Target, an acyl carrier protein from Eubacteriales: MTIENIKKILADQLYIDINDISEDSDIIDDLGADSLDIAELIMSVEEEYGIIVTDERLMGIRTIGQLTDLLNETV

Starting antibody Fv: VH: EVQLQESGPSLVKPSQTLSLTCSVTGVRIGLLQLNWIRKFPGNKFEYMGYINQGGSTYYNPSLKSRISFTRDTSKNQFYLKLNSVTTEDTATYYCAIGDLHIWGAGTTVTVSS VL: DVVMTQSPVSLPVSLGDQASISCRSSQSLLDSKGRNHLHWFLQKPGQSPKLLIYKRRPAYSGVPDRFSGSGSGTDFTFKISRVEAEDLGVYFCFQNLHLPPTFGGGTKLEIK

Computed backbone of the complex, before any changes:
């Protein structure tokens, strides 16, 4: 799982330019995602990589870097 | 496909507690903003409040002493309780997720003697 | 509470006409990041509301190109370039920048 793969998914979902996304971008405050956008992102990642990420582990995640780190730990 | 469905009584007597369930399929609710909205006769919507990830709630001040939300993430359901109803609570009640992206079908509740 | 005022209350049209609906808010809906928290719903008879415009952009990829939202701050407009029969119903604006979130009173789009 790479930050670039997560950026591509978010750019497509939010209709934003991938070049405006950084690993420090706040998914909600900087990128304008809502809770459904985040849930759909997680579902997309789970389907692609065959993993399950629990809701407890996702609480407090705000940036793309934090999300990427969590997903790589879930292996 | 994400779907929401409200369930509960269609008739409630004044002074009783209205209890509604929203059942969600196609997405896990644990990370979602979970909303209740009602529509009065005459096309007037009222946002009732939300329960968010982590279980935090917001209630419209017009209802805060009478209303409570809970959820059960294992059943993928969330719930509305509205105490001490009057005929002015007669409305169609909707659940919705996110910033109101997807709504349930709605359930009409009549408060009458 | 932020008051959302829609006009007109009823908008009779012929199929193929352009339609325009106004929504004014009593407070600015512009956040510090330049986003307007103003949304448009359609409720057809017997159906639940359907989000069409989210923060002035299409809410999903299937929203027809004939629908658009514009405006900023306190004055917003929803337009249909060519009305089709499937567009009939009641349109609502909605803000969720200020708590409690609030809806406009609705605009009924109907055939002349």
């Amino acid at each position: 799982m790479t930050i670039e793969n997560i950026k591509k998914i978010l750019a497509d979902q939010l209709y934003i330019d991938i070049n405006d996304i950084s690993e420090d971008s706040d998914i909600i405050d900087d990128l304008g995602a809502d809770s459904l956008d985040i849930a759909e992102l997680i579902m997309s990642v789970e389907e692609e990589y065959g993993i399950i990420v629990t809701d407890e582990r996702l609480m407090g995640i705000r940036t793309i870097g934090q999300l990427t780190d969590l997903l790589n730990e879930t292996v | 496909e994400v779907q929401l469905q409200e369930s509960g009584p269609s008739l409630v007597k004044p002074s009783q507690t209205l209890s509604l369930t929203c059942s969600v399929t196609g997405v896990r609710i644990g990370l979602l903003q979970l909303n209740w909205i009602r529509k009065f006769p005459g096309n007037k919507f009222e946002y009732m409040g939300y329960i968010n990830q982590g279980g935090s709630t917001y209630y419209n001040p017009s209802l805060k002493s009478r209303i409570s939300f809970t959820r059960d993430t294992s059943k993928n359901q969330f719930y509305l309780k509205l105490n001490s109803v009057t005929t002015e609570d007669t409305a169609t009640y909707y659940c919705a997720i996110g910033d109101l992206h997807i709504w349930g079908a709605g359930t009409t509740v009549t408060v009458s003697s | 509470d932020v008051v959302m005022t829609q006009s007109p209350v009823s908008l009779p049209v012929s199929l193929g006409d352009q339609a325009s609906i106004s929504c004014r808010s009593s407070q600015s809906l512009l956040d510090s990041k330049g986003r307007n928290h103003l949304h448009w719903f359609l409720q057809k008879p017997g159906q639940s509301p359907k989000l069409l415009i989210y923060k002035r952009r299409p809410a999903y990829s299937g929203v027809p190109d004939r629908f658009s939202g514009s405006g900023s701050g306190t004055d917003f407009t929803f337009k249909i370039s060519r009305v089709e029969a499937e567009d009939l119903g009641v349109y609502f604006c909605f803000q969720n920048l200020h708590l409690p979130p609030t809806f406009g009173g609705g605009t009924k789009l109907e055939i002349k």

The site is acidic, with a hydrophobic patch. The heavy chain covers the helical residues Leu36, Ala39 and Met43 and reaches Glu46 and Asp55, while CDR-H3 and the light chain meet the stretch from Asp29 to the loop residue Asp34.

H: and L: mark antibody residues, numbered sequentially along each chain, and unprefixed residues are the target's. All structures and outcomes here are computed, and none is measured. Each step is compared with the parent, meaning the best design so far.

Step 1 is H:Asp99→Tyr, and it would seem to leave predicted affinity far lower. In the parent, this CDR-H3 aspartate lies against Asp34 and hydrogen-bonds to it through its own backbone. Removing a like charge sounds attractive, but the variant cannot be placed with confidence. Perhaps the ring is too bulky, or the aspartate helps shape the loop.

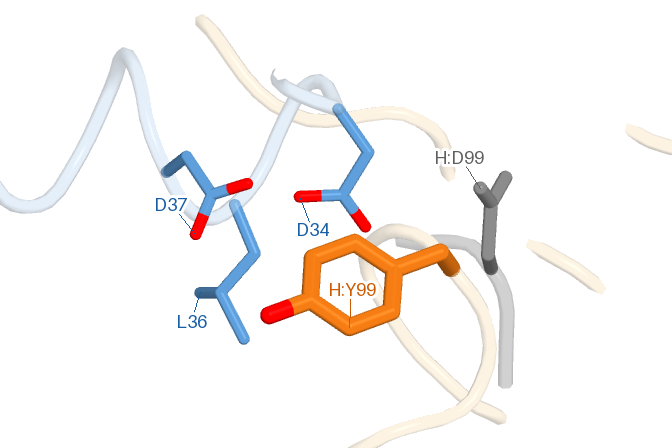
H:Asp99→Tyr laid onto the parent's pose near Asp34, Leu36 and Asp37, with the old side chain gray, the new one orange and target residues blue. Here and below, any dashes link polar atoms that lie close in one sampled model; a bond that most other predictions lack is treated as absent in the text.

In step 2, the H:Leu32→Thr variant, the modelled hold on the target is about unchanged. The CDR-H1 leucine rests on Ser35, Leu36 and Ala39, whereas threonine only grazes Ala39. H:Arg28 loses its salt bridge to Asp55, and H:Leu31 trades Asp55 and Leu58 for Met43. New packing of H:Gln53 on Met59 and L:Tyr54 on Asp34 may help balance the losses. The parent stays.

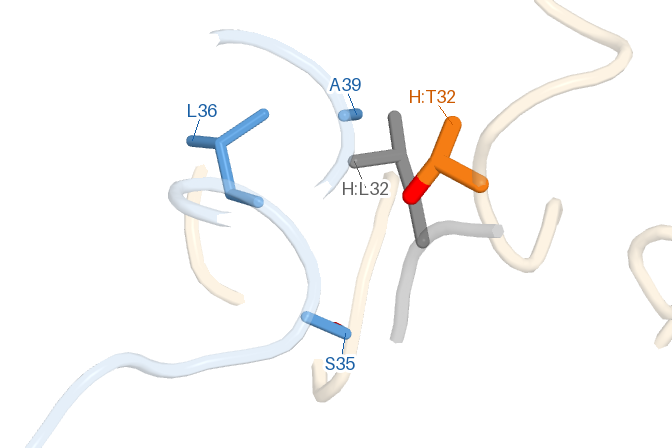
H:Leu32→Thr with Ser35, Leu36 and Ala39.

Step 3 tries H:Leu31→Arg, which according to the prediction binds far worse than the parent. This CDR-H1 leucine sits against Asp55 and Leu58, and with arginine there is no reliable pose. Despite the nearby acid, I suspect the position needs a nonpolar side chain and cannot accommodate a long, charged one.

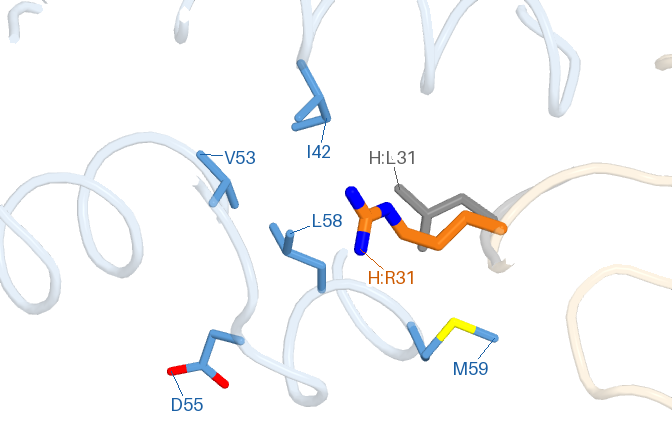
H:Leu31→Arg with Ile42, Val53, Asp55, Leu58 and Met59.

For predicted binding, step 4's L:Lys33→Arg is harmful. The CDR-L1 lysine forms a salt bridge with Asp30. Arginine keeps the charge, yet the complex becomes uncertain. Its broader tip may fit less well, but the contacts don't settle the reason.

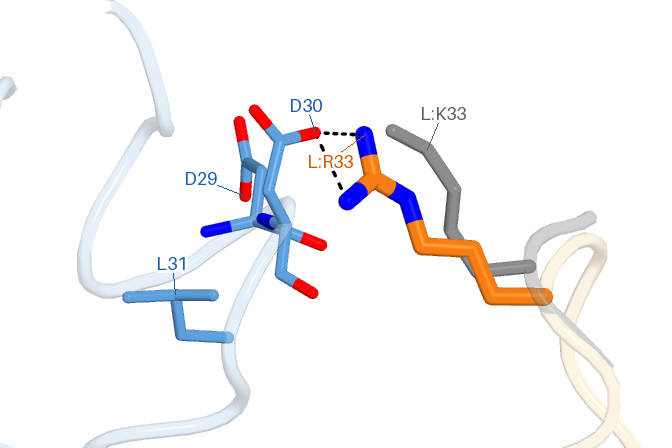
L:Lys33→Arg with the target's Asp29, Asp30 and Leu31.

Flagging H:Leu32→Phe at step 5: predicted to be looser than the parent. Leucine's fit against Ser35, Leu36 and Ala39 gives way to no dependable arrangement. Since the smaller threonine is tolerated, the likely trouble is a rigid ring with too little room against the helix.

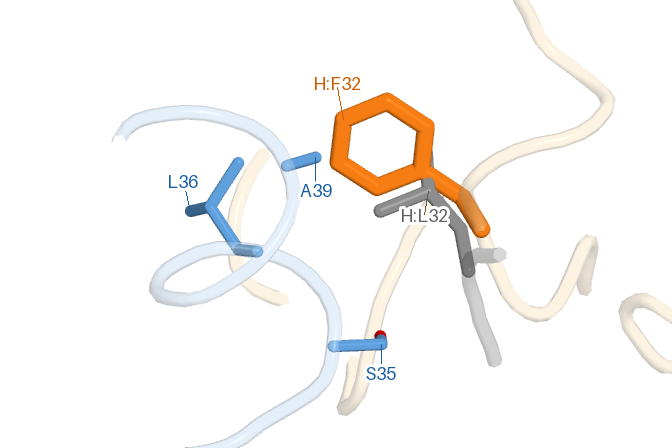
H:Leu32→Phe with Ser35, Leu36 and Ala39.

The way I read the prediction, step 6's H:Arg28→Ser is a large loss for binding. This CDR-H1 arginine forms salt bridges with Glu46 and Asp55 and hydrogen-bonds to the backbone of Val53. Serine has neither the charge nor the reach, which plausibly explains why the model finds no convincing pose.

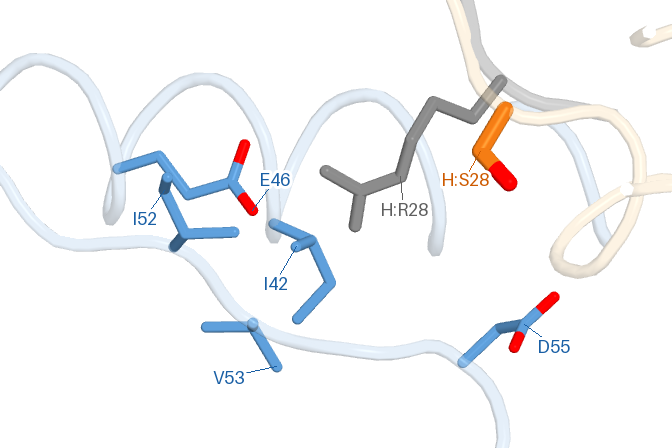
H:Arg28→Ser with Ile42, Glu46, Ile52, Val53 and Asp55.

It would seem that H:Leu31→Gly, step 7, leaves computed affinity much lower. Glycine has no side chain to lay against Asp55 and Leu58, it makes the loop more flexible, and the pose is uncertain. Taken with the arginine result, this suggests a need for medium-sized hydrophobic bulk.

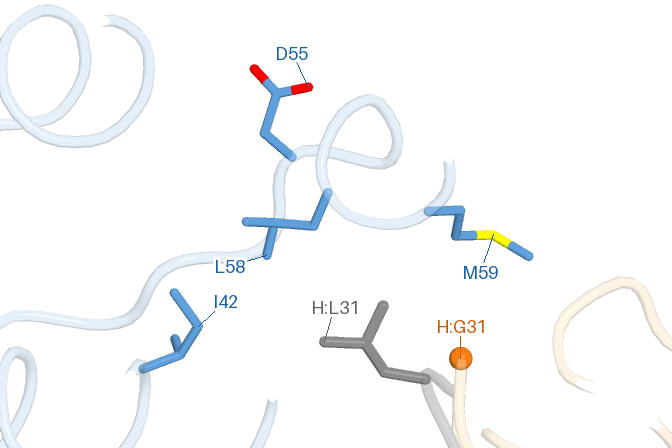
H:Leu31→Gly with Ile42, Asp55, Leu58 and Met59.

With L:Lys55→Gln at step 8, the predicted grip is essentially the same. The CDR-L2 lysine donates a hydrogen bond to the backbone of Gly32, while glutamine makes no lasting contact. That bond apparently adds little, perhaps because water can replace it. Lysine is kept.

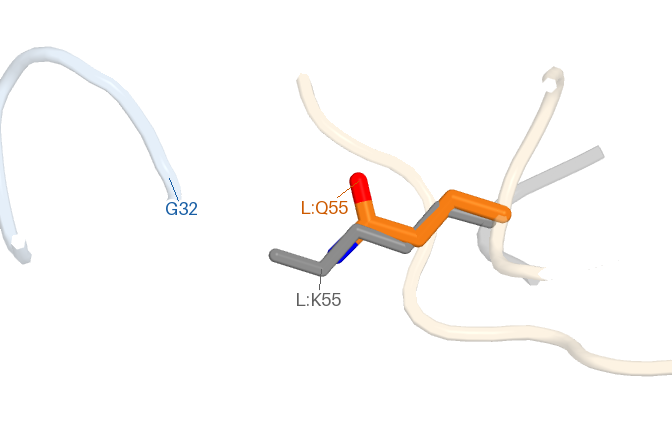
L:Lys55→Gln with Gly32.

According to the prediction, step 9's H:Gly98→Tyr variant binds far worse than the parent. The CDR-H3 glycine only brushes Asp34, Ser35 and Leu36, and tyrosine leaves the docking unresolved. A light contact need not mean spare room: glycine may be what lets the loop approach so closely.

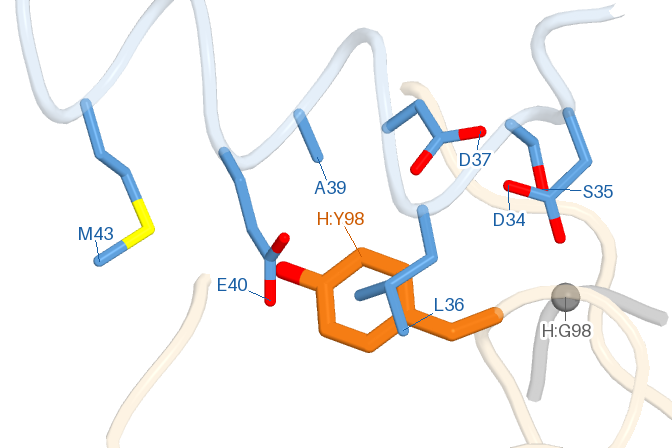
H:Gly98→Tyr laid onto the parent's pose, with Asp34, Ser35, Leu36, Asp37, Ala39, Glu40 and Met43.

For modelled binding, H:Arg28→Ala at step 10 is very harmful. A methyl group cannot replace the links to Glu46, Asp55 and the Val53 backbone, and no trustworthy pose emerges. With a small polar and a small nonpolar replacement both faring badly, arginine's length and charge look important.

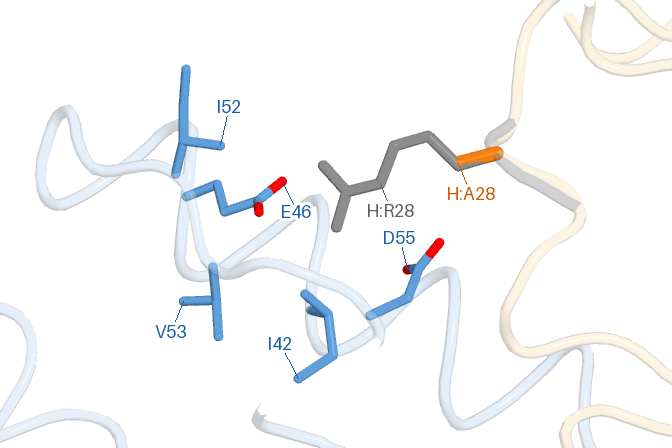
H:Arg28→Ala laid onto the parent's pose, with Ile42, Glu46, Ile52, Val53 and Asp55.

Flagging L:Tyr60→Arg at step 11: predicted to be tighter than the parent. The CDR-L2 tyrosine hardly reaches Tyr15, whereas arginine forms a salt bridge with Glu40. H:Ile97 also comes to rest on Leu36. The gain probably comes from giving an underused position a long, positive side chain that can reach an acid. This becomes the parent.

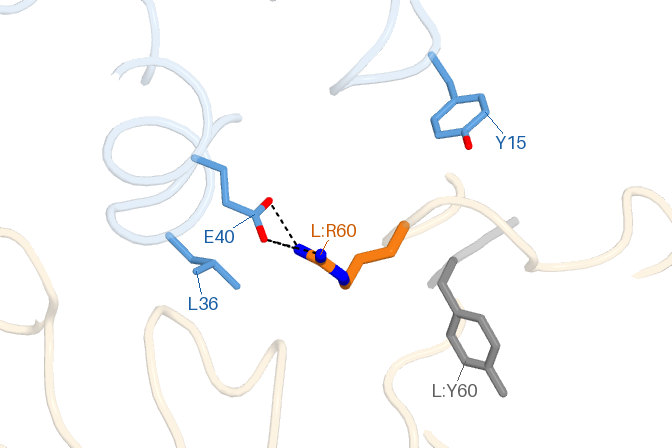
L:Tyr60→Arg with Tyr15, Leu36 and Glu40.

As I see the model's result, step 12's H:Gly54→Asn is a gain for binding. The CDR-H2 glycine just skims Met59, and asparagine supplies a side chain that packs against it. That added surface seems to outweigh the loss of the contact between H:Ile97 and Leu36. The substitution is carried forward alongside L:Arg60.

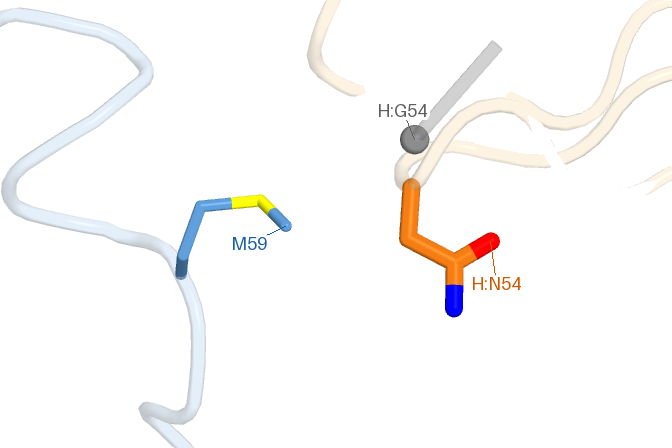
H:Gly54→Asn with Met59.

Step 13 is the reversal L:Arg60→Tyr, which would seem to leave predicted affinity lower. The Glu40 salt bridge disappears and tyrosine returns to its faint contact with Tyr15. L:Arg35 gains packing on Gly32, apparently too little to compensate. Arginine is thus favored with either residue at H:54, and it stays.

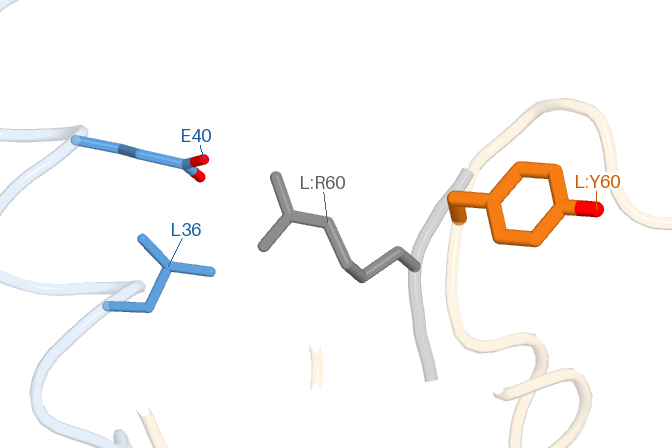
L:Arg60→Tyr with Leu36 and Glu40.

In step 14, the H:His101→Arg variant, the computed hold is far stronger. The CDR-H3 histidine hydrogen-bonds to Asp34 and lies against it and Leu36. Arginine still packs on Asp34 and forms salt bridges with both Asp34 and Asp37. Its longer, reliably charged side chain looks well suited to these neighboring acids.

The pose also shifts, so the benefit may not all be local. H:Val2 and H:Val27 settle on Leu36, and H:Leu31 on Met43. Meanwhile H:Arg28 and H:Leu31 let go of Asp55, and H:Gln33 loses its backbone hydrogen bond to Ser35. This is the new parent.

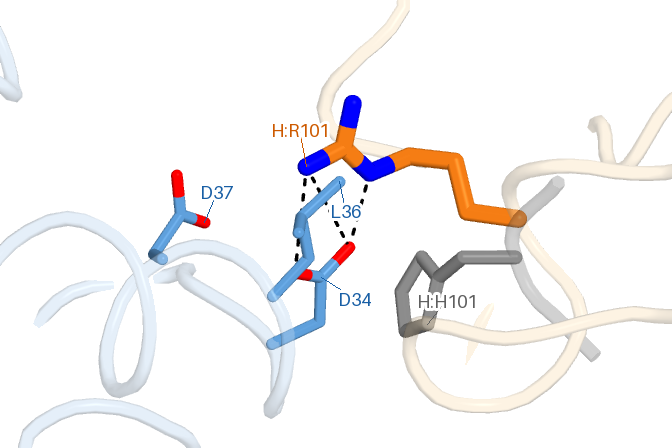
H:His101→Arg with Asp34, Leu36 and Asp37, the old binder laid onto the new pose.

Step 15 makes H:Asn52→Asp, and the prediction has it binding far worse than the parent. The CDR-H2 asparagine packs on Met59, but aspartate keeps no stable contact. H:Asn54 also leaves Glu56, H:Leu31 leaves Ile42 and H:Val2 leaves Leu36, although H:Ile97 regains Leu36. Since the shape hardly changes, I would blame a negative charge placed against methionine on an already acidic surface.

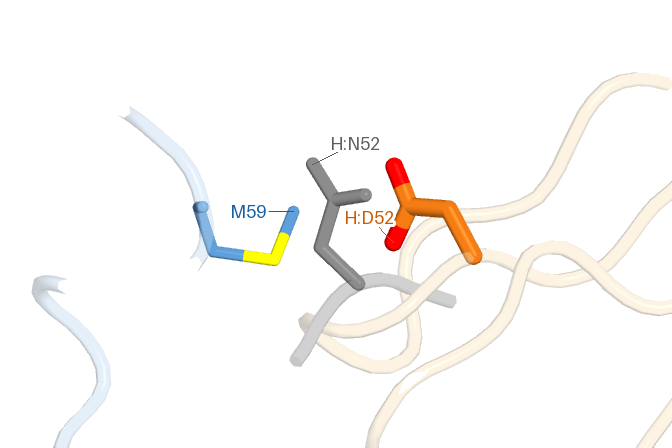
H:Asn52→Asp with Met59.

For predicted binding, step 16's L:Arg35→Asn is more or less inconsequential. In the current parent, this CDR-L1 arginine lies against Asp29 and forms salt bridges with Asp29 and Asp30. Asparagine keeps the packing and hydrogen-bonds to Asp29, so a neutral polar contact appears sufficient. The parent keeps its arginine.

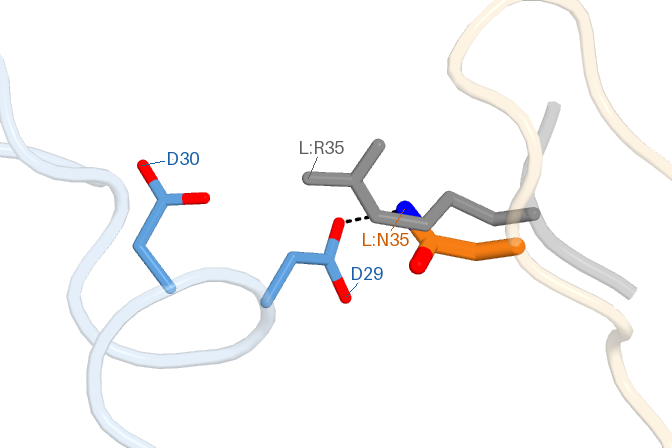
L:Arg35→Asn with Asp29 and Asp30.

Flagging H:Asp99→Ser at step 17: expected to be much looser than the parent. Here the aspartate packs on Asp34 and hydrogen-bonds with Ser35, through both backbone and side-chain atoms. Serine retains only a glancing contact with Asp34. L:Tyr54 loses Asp34 too, and L:Arg57 loses its hydrogen bonds to the Ile28 and Gly32 backbones. New packing of H:Ile97 on Leu36 and L:Arg60 on Leu14 does not make up for this. With both larger and smaller replacements disfavored, aspartate probably helps hold this region in register.

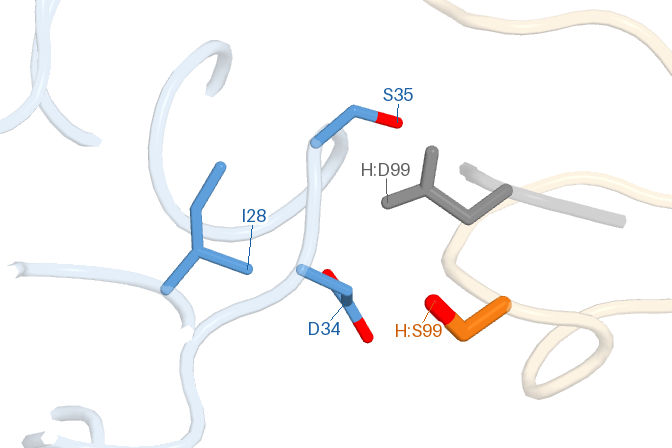
H:Asp99→Ser with Ile28, Asp34 and Ser35.

The best design overall is the one from step 14, carrying L:Tyr60→Arg, H:Gly54→Asn and H:His101→Arg. It is predicted to bind far better than the start, with a confidently modelled interface.

Final sequence: VH: EVQLQESGPSLVKPSQTLSLTCSVTGVRIGLLQLNWIRKFPGNKFEYMGYINQNGSTYYNPSLKSRISFTRDTSKNQFYLKLNSVTTEDTATYYCAIGDLRIWGAGTTVTVSS VL: DVVMTQSPVSLPVSLGDQASISCRSSQSLLDSKGRNHLHWFLQKPGQSPKLLIYKRRPARSGVPDRFSGSGSGTDFTFKISRVEAEDLGVYFCFQNLHLPPTFGGGTKLEIK

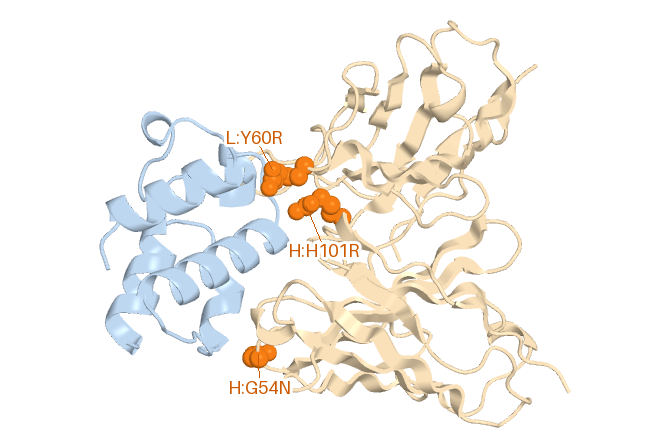
The whole final complex, with the target pale blue, the binder pale orange and side chains that differ from the start as orange spheres.

So what does this target want? The predictions favor long, positive side chains where they can reach particular acids. H:Arg101 meets Asp34 and Asp37, H:Arg28 meets Glu46 and the Val53 backbone, and L:Arg60 pairs with Asp37 in the final pose, having first reached Glu40. Charge seems less important at L:35 and L:55, each of which tolerates a neutral amide in the parent where it is tried.

The predictions also favor modest nonpolar side chains over the helical patch, with H:Leu31 on Ala39, Ile42 and Met43. H:Val2, H:Val27, H:Leu32 and H:Ile102 gather around Leu36, though threonine can stand in at H:32. Met59 is best served by neutral amides at H:52 and H:54, and CDR-H3 should keep H:Gly98 and the Ser35-binding H:Asp99.

The things to avoid, on these predictions, are aromatic rings at H:32, H:98 and H:99, short side chains at H:28, serine at H:99, glycine at H:31 and a negative charge at H:52. Arginine is also disfavored at H:31 and L:33, so even on this acidic target its value depends on where it sits.